Shaping a helical minibinder against an AraC-type DNA-binding protein

A site that mixes hydrophobic side chains with acidic and basic ones poses a chemical problem: a binder has to cover the nonpolar surface without stranding charges away from water. The target here, an AraC-type DNA-binding protein from Candidatus Kryptonia, presented such a site across its helices and loops.

Target sequence: MLLNKRNLENFIRGNISKQNFCVSEVADYFDVSVSYLYDFIAENYGTTLHKLIETYRLEKAIRLISEGVNFKNVCKECGYYRIRTFRGAFKRRLGISPLEFKRMLDENFEFKEKLVRNYLGILWDGVRGWCDDKV

Starting minibinder, 79 residues: GIPRLRRQARAIRRALRRVKRTIGRLRKQIAAVKKNPKKKGAAAKLKRLKKQLDNAIDREVDLTGRLLRVKRALKRALQ

Folding the sequences together gives this model.
Amino acid sequence: MLLNKRNLENFIRGNISKQNFCVSEVADYFDVSVSYLYDFIAENYGTTLHKLIETYRLEKAIRLISEGVNFKNVCKECGYYRIRTFRGAFKRRLGISPLEFKRMLDENFEFKEKLVRNYLGILWDGVRGWCDDKV
Amino acid sequence: GIPRLRRQARAIRRALRRVKRTIGRLRKQIAAVKKNPKKKGAAAKLKRLKKQLDNAIDREVDLTGRLLRVKRALKRALQ
Repeated sequence: MLLNKRNLENFIRGNISKQNFCVSEVADYFDVSVSYLYDFIAENYGTTLHKLIETYRLEKAIRLISEGVNFKNVCKECGYYRIRTFRGAFKRRLGISPLEFKRMLDENFEFKEKLVRNYLGILWDGVRGWCDDKV
Repeated sequence: GIPRLRRQARAIRRALRRVKRTIGRLRKQIAAVKKNPKKKGAAAKLKRLKKQLDNAIDREVDLTGRLLRVKRALKRALQ
């Protein structure tokens, strides 16, 4: 498969539920070395493969929570083996817990689509690490 | 440097506490208006309160994003 941003993102999205999804699997799919894959991701995203995978997992989590999916099923569908790991990643990247996010959506249901969009924005803003050094 | 980033984080956390209190107050006021929907002016007051809540939610999200950026900058500076 040709390695480009679209193909990489599609492949990651199709595999995020797989708990043990790993770098060698991505490199094999695109027929590139692990070293080349790391360089491609650093150049095009300014981040690592692990952070990119985490980002897509949490993107799906935001959407599933907004659809009313319970946290056990959100955790499973996003490739997290332990709910504690899911909660930690969500809080670290989004600044609130999954429970706080769900409460916010429930208490402000007329703003749900706006809140989802805004928190997806927060999530993706955290991907470009070099921009954080400007502060 | 690190002291400036820590001051920024503290200021943002204070602002977040204030906006969360405002959101709570607005939700209570909206609930009160909804208890008497036939009262004269209820629809207009509800529209105003919902706009204020919309603005407060926008500010909370903005402050959350800013706090995360400061936290990432602190983490990098401490490495």

All structures and outcomes were computed rather than measured, with each outcome reflecting how a model scored the predicted interface. Each step mutated the running best and was compared with it. Below, residues numbered above 79 belong to the target, and the rest to the binder.

Step 1. Aspartate 58, on the binder's second helix, was mutated to valine. The aspartate had formed a salt bridge with target Lys114. The mutation was computed to be unfavorable and was dropped. Val58 only grazed the lysine, so it probably gave up a charge pair with little packing in return.

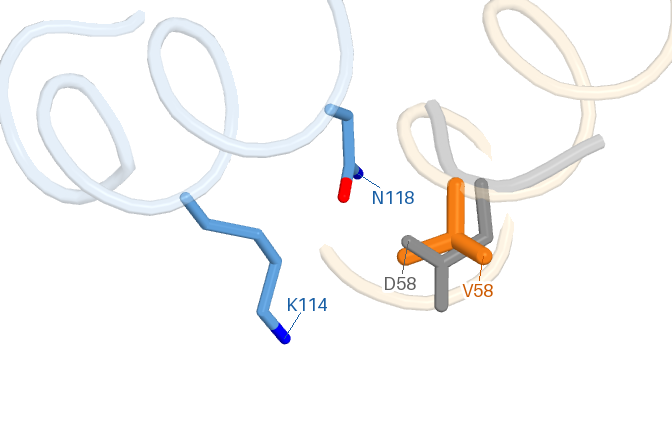
Aspartate 58 to valine, with the old side chain in gray, the new one in orange, and target Lys114 and Asn118 in blue. Dashes in these pictures mark polar contacts in a single prediction; the text counts only contacts that most of the models share.

Step 2. One turn away, aspartate 54 was mutated to glutamine. It had rested against target Phe111 and paired with Lys114. The variant was superior by the score and became the running best. Gln54 kept the Phe111 contact without the salt bridge, and the binder shifted: Leu53 and Ile57 left Phe111, while Lys20 approached target Lys91 and Arg27 met Arg103. A neutral amide may be easier than a carboxylate to bury against an aromatic ring.

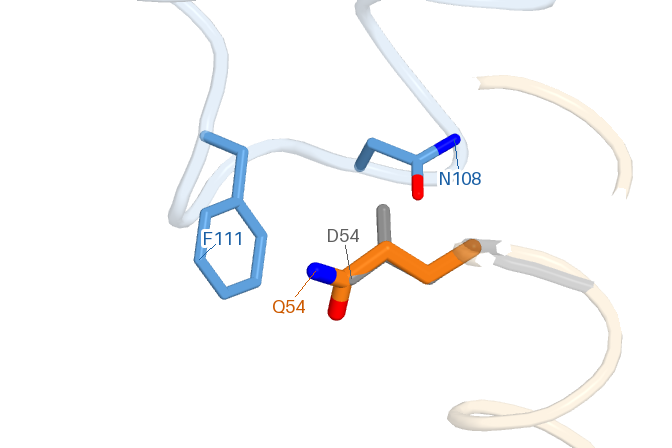
Aspartate 54 to glutamine near target Asn108 and Phe111, with the old binder laid onto the new pose.

Step 3. On the first helix, lysine 20, which lay near the like charge of target Lys91, was mutated to arginine. This was computed to be strongly unfavorable, and lysine stayed. Arg20 made only glancing contact with target Gly95 and Ile96, and binder Arg69 lost its packing against Asp125. These small changes did not explain so large a penalty.

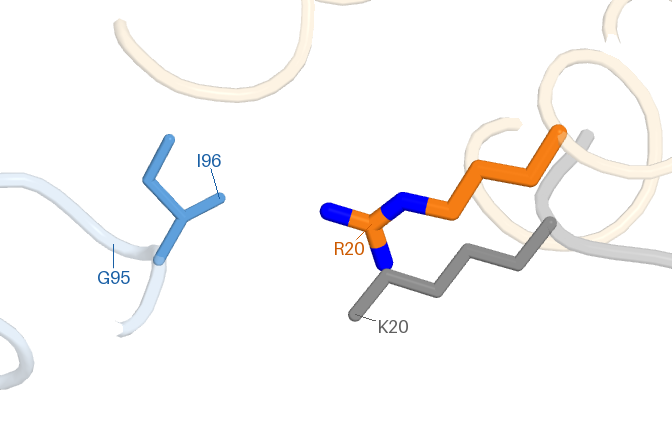
Lysine 20 to arginine, beside target Gly95 and Ile96.

Step 4. Leucine 68, a second-helix residue lying against target Leu94, was mutated to tryptophan. The result was far inferior by the score and was discarded. The model could no longer place the binder reliably, so no new contacts could be assigned. The large, rigid indole may not have fitted where leucine had.

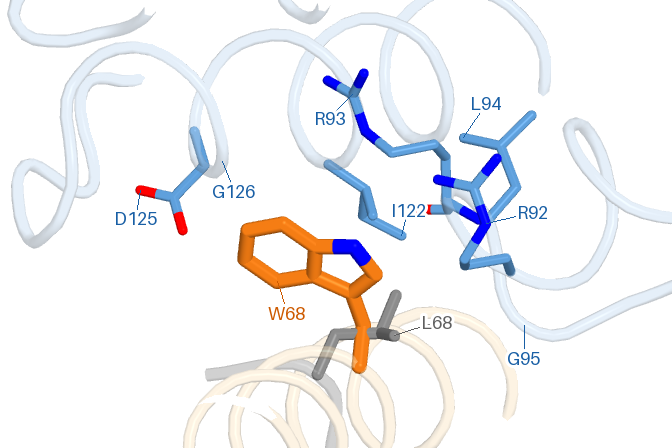
Leucine 68 to tryptophan, with target residues including Leu94, Gly95 and Ile122.

Step 5. Two neighbors on the second helix were shortened together, leucine 53 to valine and glutamine 54 to asparagine. They had touched target Glu107 and Phe111, respectively. The pair was computed to be about neutral and was not kept. Val53 scarcely reached Asn108, Asn54 still lay against Phe111, and binder Thr64 gained contact with Ile122. Either amide seemed acceptable at position 54, although opposing effects could have cancelled.

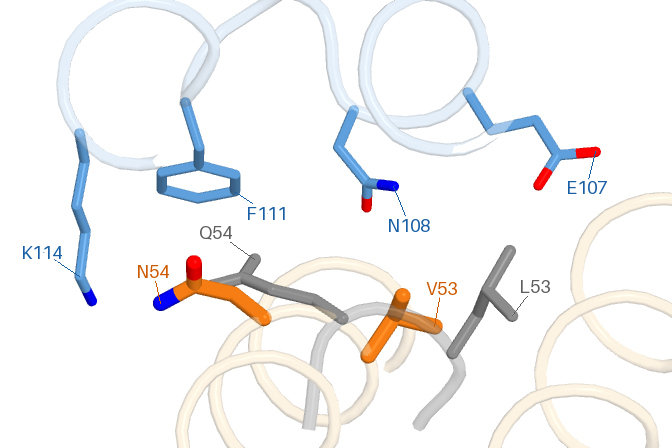
Leucine 53 to valine and glutamine 54 to asparagine, with target Glu107, Asn108, Phe111 and Lys114.

Step 6. Arginine 27, on the first helix, was mutated to tyrosine. It had packed against target Arg103, despite their shared charge, and against Glu107, with which it formed a salt bridge. By the score the variant was far inferior, and arginine remained. No trustworthy binding arrangement emerged. The charge pair with Glu107 may have helped to position this helix.

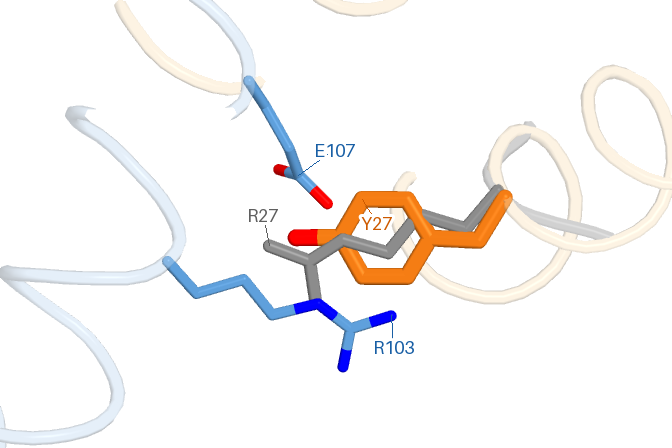
Arginine 27 to tyrosine near target Arg103 and Glu107, with the variant laid onto the earlier design's pose.

Step 7. Arginine 69, late in the second helix, was mutated to glutamine. The arginine had leaned on target Asp125 and formed a salt bridge with it. The mutation was computed to be highly unfavorable and was set aside. Gln69 hardly reached Asp125, and the binder moved, with Arg27 leaving Arg103 and hydrogen bonding to Asn108. A shorter, uncharged side chain probably could not replace the ion pair.

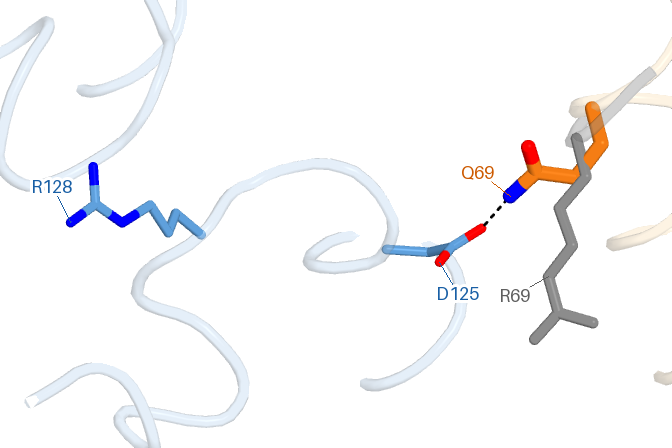
Arginine 69 to glutamine, with target Asp125 and Arg128.

Step 8. Glutamine 54, still against target Phe111, was mutated to tyrosine. The variant was far inferior by the score, so glutamine was retained. Tyr54 touched both Phe111 and Lys114, but the binder shifted and Arg27 lost its packing on Arg103. Accommodating the ring may have cost more than the added contact returned.

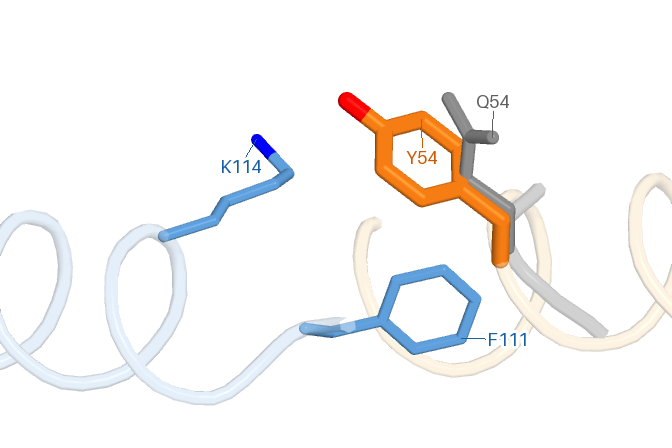
Glutamine 54 to tyrosine near target Phe111 and Lys114, with the old binder laid onto the new pose.

Step 9. The same neighbor of target Phe111, glutamine 54, was mutated to leucine. This was computed to be unfavorable and was not adopted. Leu54 maintained the Phe111 contact, though the binder again shifted and Arg27 parted from Arg103. Taken with the aspartate, asparagine and tyrosine results, this suggested that the position preferred a modestly sized, polar, uncharged side chain.

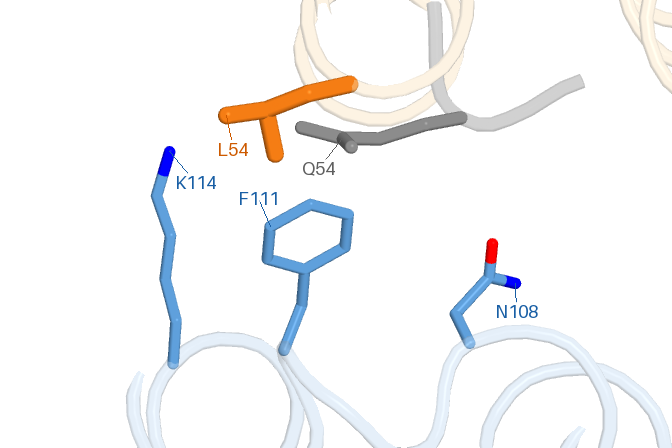
Glutamine 54 to leucine, with target Asn108, Phe111 and Lys114.

Step 10. Leucine 68, in contact with target Leu94, was mutated to phenylalanine. The score placed this variant far below the running best, and leucine stayed. As with tryptophan, the model found no dependable placement. Both rings are hydrophobic, so size or shape was the likelier difficulty.

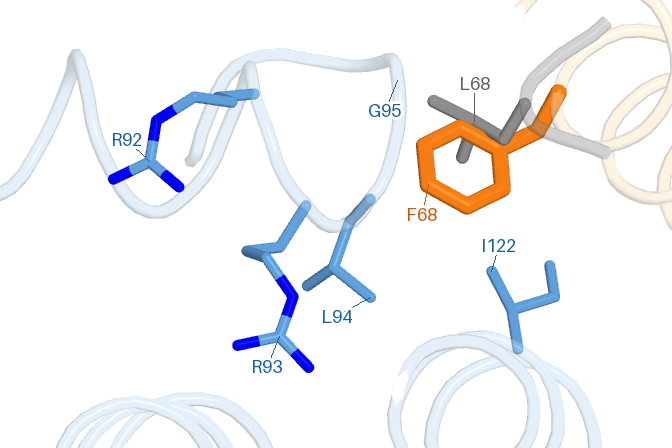
Leucine 68 to phenylalanine, with target residues including Arg93, Leu94 and Gly95.

Step 11. Arginine 27, which touched target Arg103 and paired with Glu107, was mutated to glutamine. The variant was inferior by the score and was dropped. Gln27 hydrogen bonded to Asn108 in a shifted arrangement, where binder Lys50 gained a salt bridge to Glu110 but Ile57 lost Met104 and Arg69 lost packing on Asp125. The new polar contacts apparently did not make up for the arginine's reach and charge.

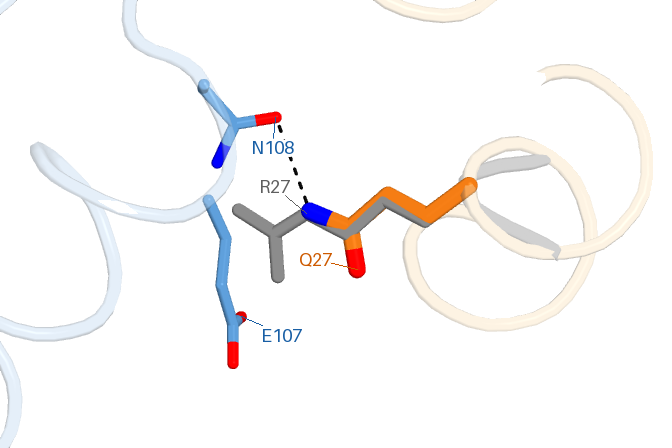
Arginine 27 to glutamine near target Glu107 and Asn108, with the old binder laid onto the new pose.

Step 12. Arginine 72, toward the end of the second helix, was mutated to isoleucine. It had packed against target Asp125 and Gly126 and supplied a second salt bridge to that aspartate. The change was computed to be strongly unfavorable and was discarded. Ile72 merely brushed Trp130, and the binder moved. Together with step 7, this suggested that neither arginine could cover for the other at Asp125.

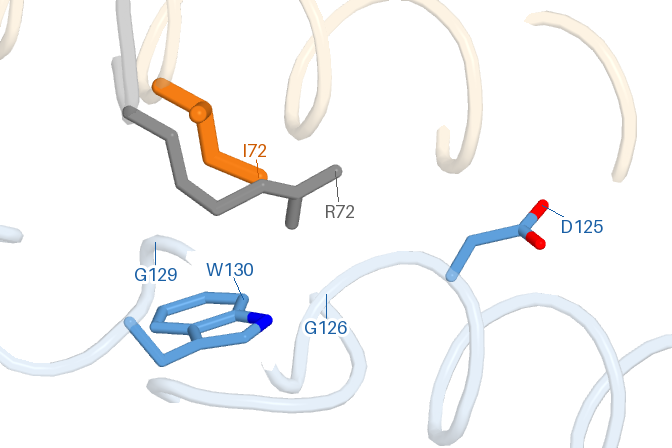
Arginine 72 to isoleucine, with target Asp125, Gly126, Gly129 and Trp130.

Step 13. Isoleucine 57, which sat on the second helix against target Met104, was mutated to histidine. The mutation was computed to be favorable and joined Gln54 in the running best. His57 kept the Met104 contact, added packing against Asn108 and hydrogen bonded to Glu107. The imidazole probably suited this mixed patch because it offers both a flat surface and polar nitrogens.

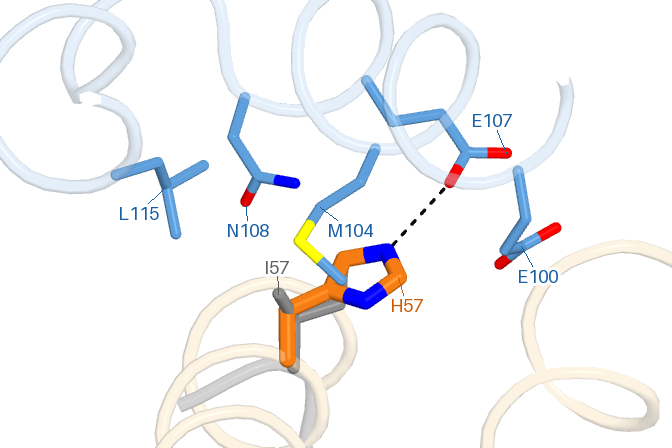
Isoleucine 57 to histidine, with target residues including Met104, Glu107 and Asn108.

Step 14. Two second-helix mutations came together, aspartate 58 to phenylalanine and threonine 64 to isoleucine. The aspartate had paired with target Lys114, and the threonine had touched Gly95. The variant was superior by the score, and both mutations were carried forward. Phe58 lay against Phe111, Lys114 and Leu115, while Ile64 reached Tyr119 and Ile122 as well as Gly95. Binder Val61 lost contact with Met104, and Leu68 with Leu94. Broader nonpolar packing plausibly outweighed the lost salt bridge, but neither mutation could be credited alone.

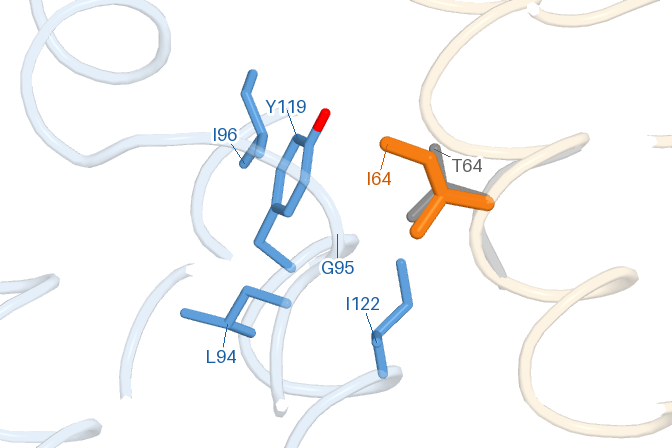
Threonine 64 to isoleucine, with target residues including Gly95, Tyr119 and Ile122.

Step 15. On the same helix, leucine 53 was mutated to isoleucine and valine 61 to alanine. The leucine had touched target Glu107, and the valine Asn118 and Tyr119. The score was essentially unchanged, and the running best stood. Ile53 only skimmed Glu107 and Asn108, and Ala61 kept just Tyr119. Elsewhere, His57 gained a hydrogen bond to Asn108 and Leu68 regained Leu94, while Arg72 lost packing on Asp125. Gains and losses may have balanced.

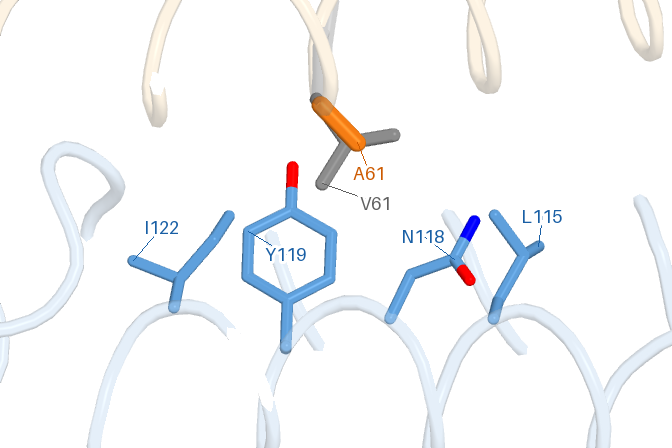
Valine 61 to alanine, with target Leu115, Asn118, Tyr119 and Ile122.

Step 16. Arginine 27 was again mutated to tyrosine, now in the updated running best. Here the arginine formed salt bridges with target Glu100 and Glu107 and packed against Arg103 and Glu107. The mutation was computed to be unfavorable and was not kept. Tyr27 preserved the packing but neither salt bridge, and His57 lost its hydrogen bond to Glu107. The penalty was milder than in step 6, yet every substitution here pointed to a role for the positive charge.

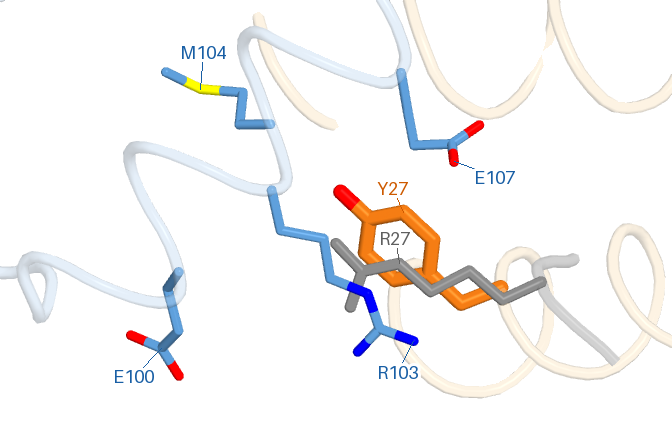
Arginine 27 to tyrosine, with target Glu100, Arg103, Met104 and Glu107.

The best design overall came from step 14 and carried aspartate 54 to glutamine, isoleucine 57 to histidine, aspartate 58 to phenylalanine and threonine 64 to isoleucine. It was far superior to the start by the score, and its interface was predicted with confidence.

Final sequence: GIPRLRRQARAIRRALRRVKRTIGRLRKQIAAVKKNPKKKGAAAKLKRLKKQLQNAHFREVDLIGRLLRVKRALKRALQ

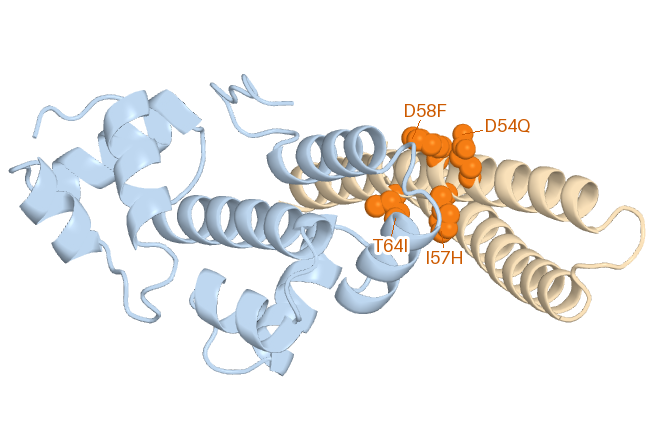
The final complex, with the target in pale blue, the binder in pale orange and the side chains that differ from the start as orange spheres.

For this target, the predictions favored arginines facing its acidic residues: binder Arg27 at Glu100 and Glu107, and both Arg69 and Arg72 at Asp125. Between those anchors, they favored a neutral amide at position 54 against Phe111, and a histidine at 57 that could pack against Met104 while hydrogen bonding to Glu107. Phe58 and Ile64 were favored as a pair, covering nonpolar surface around Phe111, Leu115, Tyr119 and Ile122. Positions 53 and 61 tolerated the aliphatic replacements tried, at least in combination.

The predictions disfavored replacing any of the three arginines with the uncharged residues tried, placing aromatic rings at 68, or exchanging Lys20 for arginine. They also disfavored aspartate, leucine or tyrosine at 54, and a valine at 58 that surrendered the salt bridge without adding packing.